# Swapping side chains on a nanobody against a LysR-type protein

The target was an HTH lysR-type domain-containing protein from *Limosilactobacillus reuteri*, possibly just one domain of it.

Target sequence: MKEVTKMNLSQLKYFTEVVKTMNMTKAATKLHVAQPSISRSIRELENELGVSLFIRQGKKLILTAQGNYFLR

Starting nanobody (VHH): QVQLQESGGGLVQPGGSLRLSCAASGFTIEAYVAGWFRQAPGKEREFVAASISLLDRTNYADSVKGRFTISTDNAKNTVYLQMNSLNSGDTAVYYCAAKGFFSRGIRNPAAYQYWGQGTQVTVSS

Residues are numbered sequentially along each chain, without an antibody numbering scheme. The target site included a largely hydrophobic helical surface (Leu9, Leu12, Phe15, Thr16, Val19, Leu45, Leu49 and Tyr69 to Leu71), the charged Lys13 and Lys20, and loop residues Met7, Asn8 and Arg72. The binder met it with CDR2 and CDR3.

All structures and outcomes here are computed predictions, untested by experiment. Each round swapped binder residues in the reference, the best design up to that point.

## 1. Lys99Gly

Lys99Gly, in CDR3, brought a large predicted loss. The lysine had only grazed target Phe70, yet the variant could not be placed confidently. So little contact cannot explain this; the side chain may have supported the loop's shape.

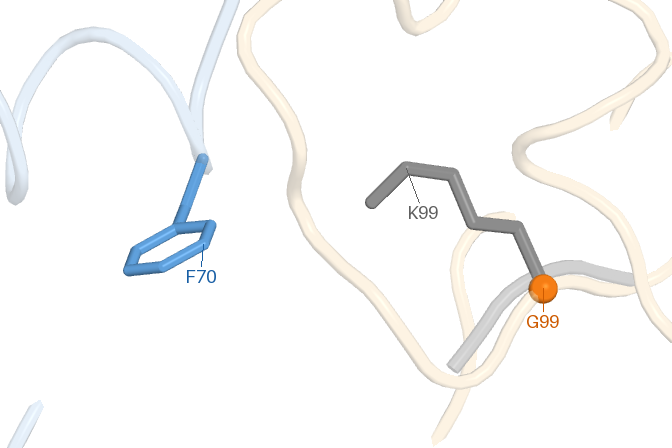
Lys99Gly overlaid on the reference pose near Phe70, with the old side chain gray, the new one orange and target residues blue. Each close-up shows one of several predicted models, with close polar atoms joined by dashes; only those that persist from model to model count as bonds in the text.

## 2. Phe101Leu

Phe101Leu, also in CDR3, was predicted to be neutral. The ring had rested against target Leu12, Phe15, Thr16 and Leu71, while leucine reached only Phe15 and Leu71. Binder Ile52 also left Leu71, and Leu54 lost its backbone hydrogen bond to Lys20. These losses did not show in the ranking, and the reference stayed.

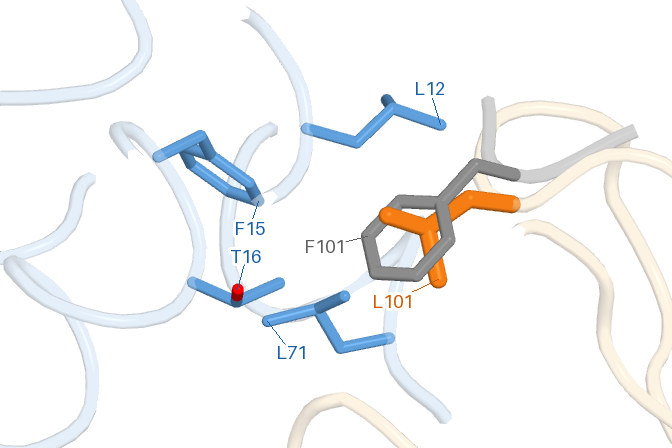
Phe101Leu with target Leu12, Phe15, Thr16 and Leu71.

## 3. Phe102Ile

With Phe102Ile, the design ranked far lower. This CDR3 ring had nestled among target Met7, Leu12, Phe15, Leu45, Leu49, Leu53 and Phe70. Isoleucine gave no reliable pose, suggesting that this hydrophobic pocket needs the ring's size and shape as well as a nonpolar group.

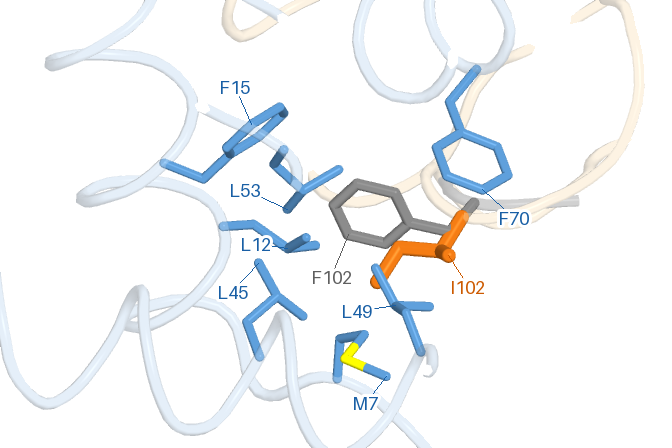
Phe102Ile overlaid on the reference pose among target Met7, Phe15, Leu49 and Phe70.

## 4. Ile106Trp

The CDR3 swap Ile106Trp was predicted to be harmless, though no improvement. Tryptophan kept isoleucine's packing against target Leu71 and Arg72 and its backbone hydrogen bond with Arg72, and added a bond to Phe70's backbone. Binder Leu55 gained contact with Lys20, but the Asp56–Lys20 salt bridge went, as did Ile52's contact with Leu71 and Phe101's with Phe15. These changes may have cancelled, and the swap was dropped.

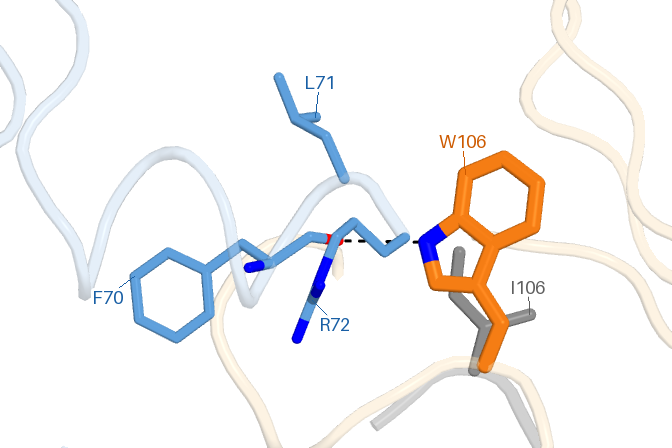
Ile106Trp with target Phe70, Leu71 and Arg72.

## 5. Ile52Val/Ser103Tyr

The pair Ile52Val/Ser103Tyr ranked lower. Ile52, in CDR2, had leaned on target Leu71, and Ser103, in CDR3, had brushed Phe70. The variant's placement was uncertain, and either the shortened side chain or the added ring could have been responsible.

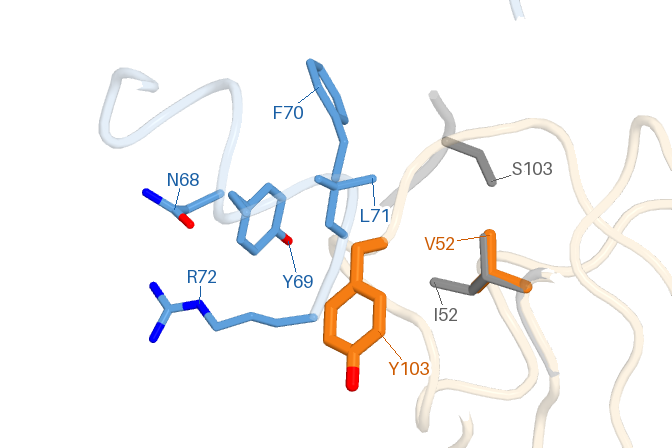
Ile52Val/Ser103Tyr overlaid on the reference pose near target Tyr69, Phe70 and Leu71.

## 6. Phe102Leu/Ser103Trp

Predicted affinity was much lower with Phe102Leu/Ser103Trp. The pair removed the pocket-filling ring and put a bulky indole where serine had skimmed target Phe70, and no dependable pose emerged. Losing the ring would fit round 3, but the swaps cannot be separated.

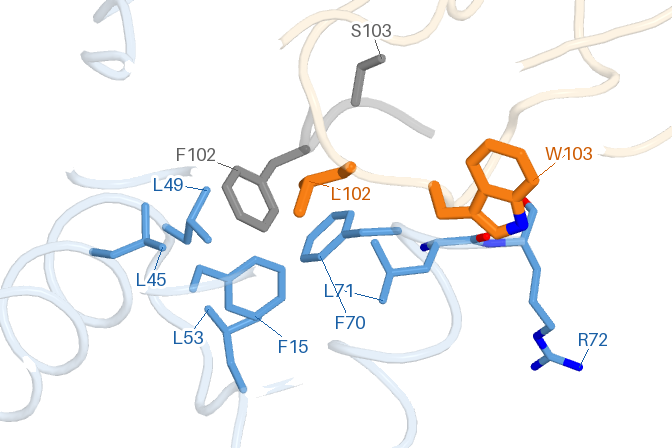
Phe102Leu/Ser103Trp overlaid on the reference pose near target Phe15, Leu49 and Phe70.

## 7. Ile52Asn

Ile52Asn was predicted to be beneficial and became the reference. Asparagine gave up isoleucine's packing on target Leu71 and made no steady target contact, while binder Glu30, in CDR1, settled against Leu9. The benefit may have been indirect, through a shift in how the loops sat.

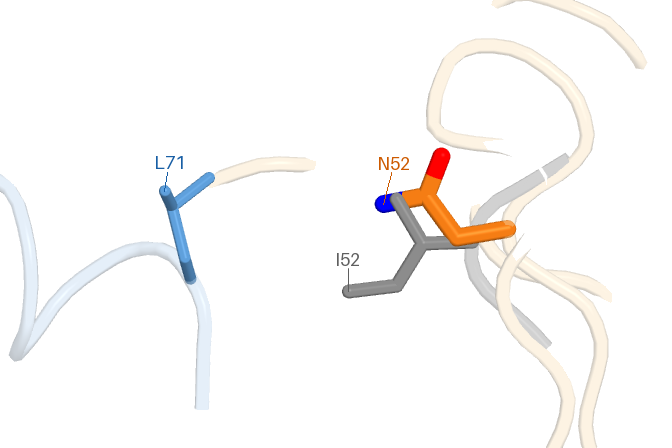
Ile52Asn beside target Leu71.

## 8. Ala31Met/Arg104Ala

Ala31Met/Arg104Ala gave a predicted gain, and both swaps were carried forward. In CDR1, alanine had scarcely reached target Leu9 and Leu12; the longer, flexible methionine lay against both and against Asn8. In CDR3, Ala104 kept arginine's packing on Tyr69 but lost its hydrogen bond to that residue. This round alone could not divide the credit.

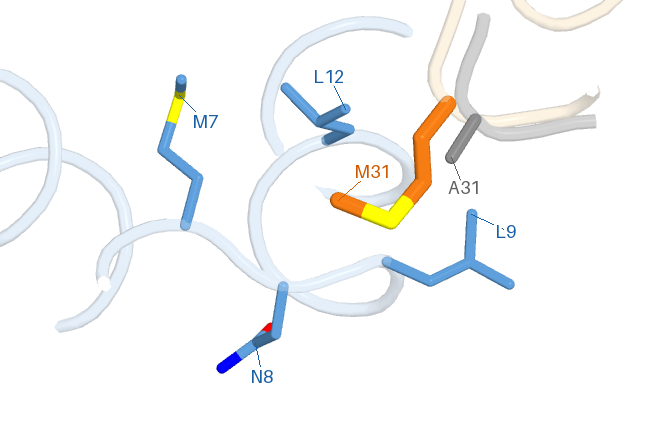
Ala31Met with target Met7, Asn8, Leu9 and Leu12.

## 9. Leu54Ser

In CDR2, Leu54Ser was predicted to be strongly deleterious. Leucine had covered target Leu9, Leu12, Lys13 and Thr16, whereas serine touched only Leu12 and Thr16, though the backbone hydrogen bond to Lys20 survived. Binder Glu30 lost Leu9 and Phe102 lost Leu12, while Ile106 gained packing on Arg72. A small polar group probably left this helix face poorly covered.

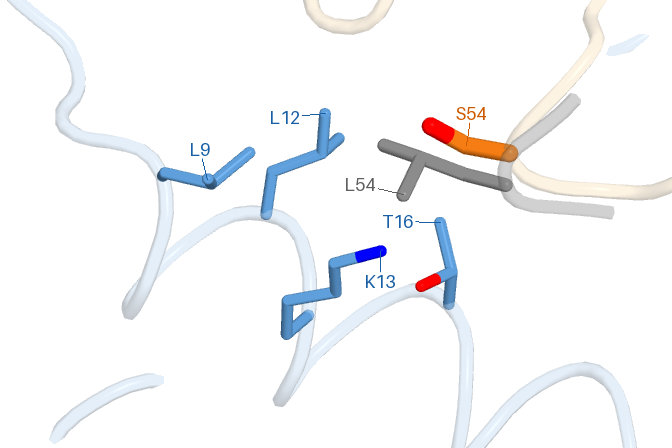
Leu54Ser with target Leu9, Leu12, Lys13 and Thr16.

## 10. Phe102Gly

Phe102Gly ranked far lower. Glycine offered nothing to the pocket lined by target Phe15, Leu45, Leu49 and Phe70, and the complex could not be modelled with confidence. This again pointed to the ring as an anchor.

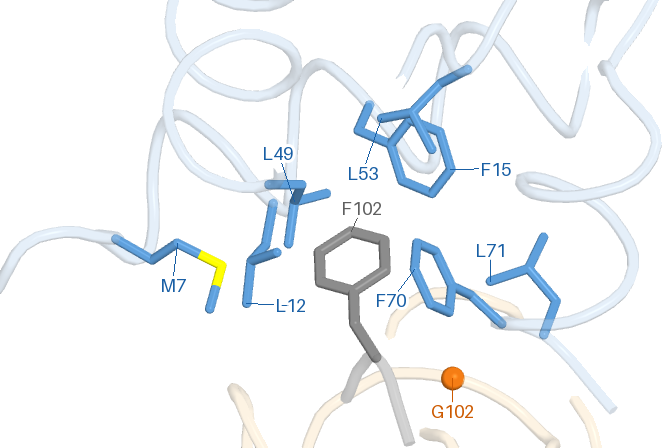
Phe102Gly overlaid on the reference pose among target Leu12, Phe15, Leu49 and Phe70.

## 11. Ile106Thr

Predicted affinity was higher with Ile106Thr, which joined the reference. By this stage isoleucine made only glancing contact with target Arg72. Threonine bonded to that residue's backbone through both its own backbone and its side chain. A compact hydroxyl-bearing residue seems to suit this polar edge, where tryptophan's bulk had brought no net benefit.

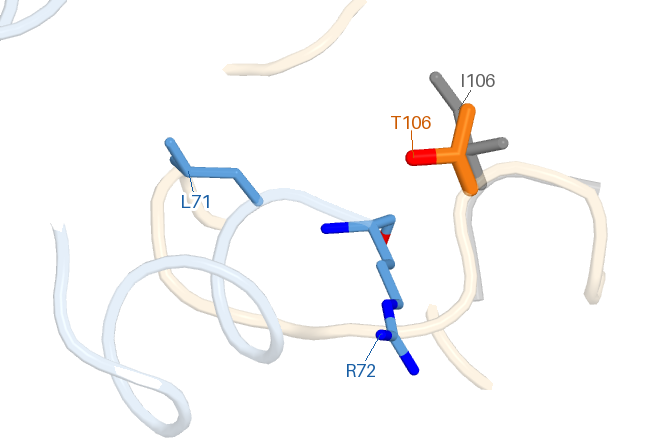
Ile106Thr with target Leu71 and Arg72.

## 12. Asp56Gly/Phe102Arg

Asp56Gly/Phe102Arg produced a large predicted loss. It removed the CDR2 carboxylate that paired with target Lys20 and replaced the pocket's ring with a charged side chain, leaving no credible pose. Burying a charge is generally costly, but neither swap was tested alone.

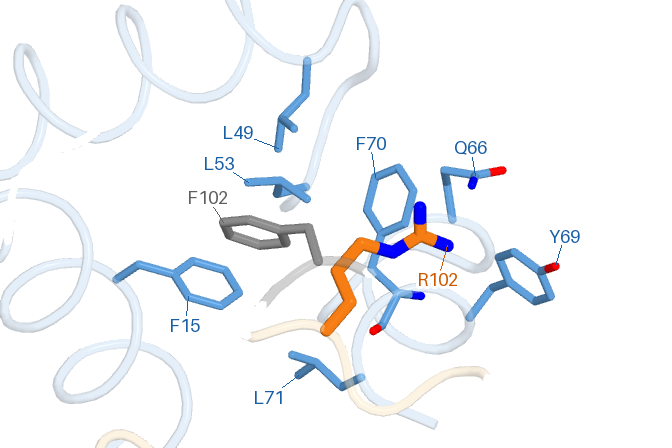
Phe102Arg overlaid on the reference pose near target Phe15, Leu49 and Phe70.

## 13. Lys99His

Lys99His was predicted to be very harmful. Lysine had only skirted target Arg72, and histidine had no lasting target contact. Binder Gly105 lost its backbone hydrogen bond with Arg72, while Arg57 gained a bond to Leu71's backbone. As in round 1, lysine may have been holding CDR3 in shape.

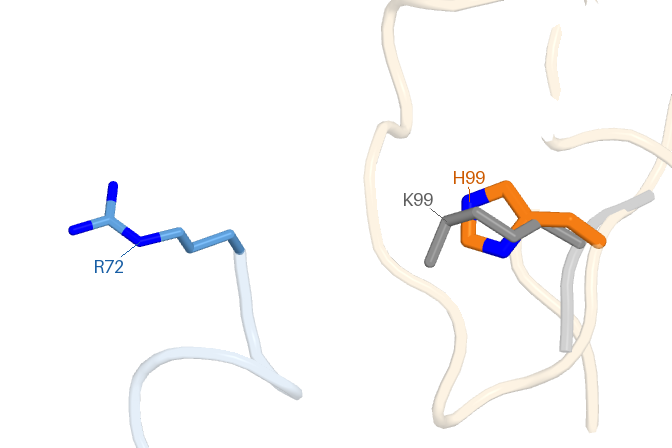
Lys99His near target Arg72.

## 14. Met31Ala

The reversion Met31Ala ranked lower, so methionine stayed. Packing on target Asn8, Leu9 and Leu12 shrank to a light touch on the leucines, and binder Phe102 lost Leu53. This isolated part of round 8: methionine was helpful in its own right, presumably through its reach.

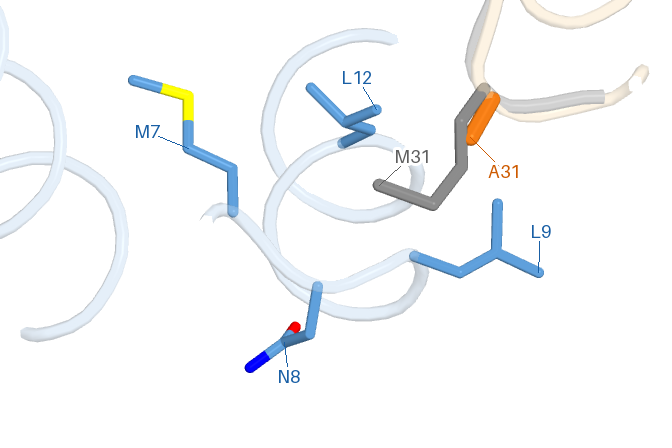
Met31Ala with target Met7, Asn8, Leu9 and Leu12.

## 15. Ala104Pro

Ala104Pro was predicted to be helpful and was kept. Both residues rested on target Tyr69, and binder Phe102 lost its contact with Leu53, so the contacts do not explain the gain. Proline restricts the backbone and may have steadied CDR3.

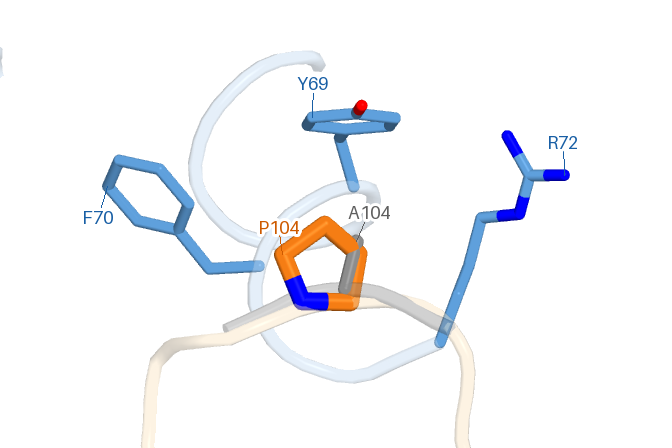
Ala104Pro with target Tyr69, Phe70 and Arg72.

## 16. Phe101Leu

Tried on the updated reference, Phe101Leu ranked far lower. Leucine held target Leu12 and Phe15 but lost Thr16 and Leu71, while binder Glu30 gained a salt bridge with Lys13. Leucine covered less than the ring here and in round 2, where it was neutral, so its cost apparently depended on the surrounding design.

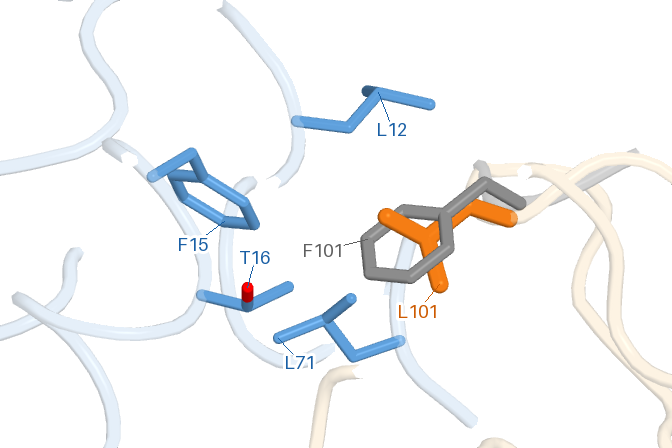
Phe101Leu with target Leu12, Phe15, Thr16 and Leu71.

## The resulting design

The best design, from round 15, carried Ala31Met/Ile52Asn/Arg104Pro/Ile106Thr. It ranked far higher than the start, and its interface was predicted with confidence.

Final sequence: QVQLQESGGGLVQPGGSLRLSCAASGFTIEMYVAGWFRQAPGKEREFVAASNSLLDRTNYADSVKGRFTISTDNAKNTVYLQMNSLNSGDTAVYYCAAKGFFSPGTRNPAAYQYWGQGTQVTVSS

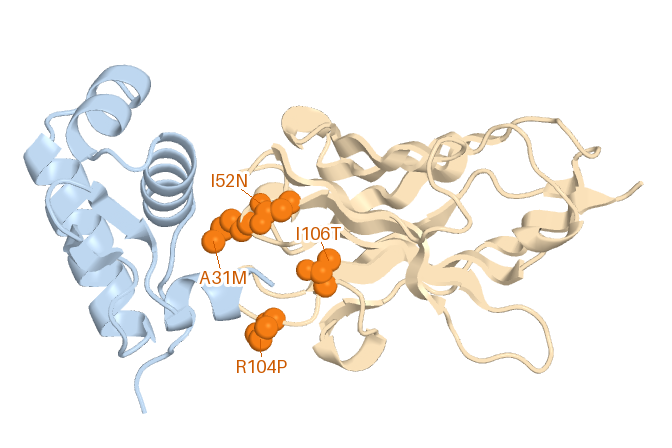
The whole final complex, with the target pale blue, the binder pale orange and side chains that differ from the start as orange spheres.

## What this target wants from a binder

The predictions favored a hydrophobic core: binder Phe102 in the pocket around target Phe15, Leu45, Leu49 and Phe70, Phe101 spanning Leu12 to Leu71, and Leu54 and Met31 covering Leu9 and Leu12. Binder Leu55, against Thr16, Val19 and Leu71, and Asp56, paired with Lys20, also stayed in the interface, though Leu55 was never swapped and Asp56 never alone.

At the edge, they favored binder Gly105 and Thr106 hydrogen bonding to the backbone of target Arg72, and proline at 104 against Tyr69. Asn52 and Lys99 were preferred despite little direct contact, so a residue that hardly meets the target is not necessarily free to change.

The predictions argued against replacing Phe102 or Lys99 and against shrinking the side chains at 31, 54 or, in the later design, 101. Large aromatics at 103 appeared only in pairs that ranked lower, which calls for caution without settling their effect.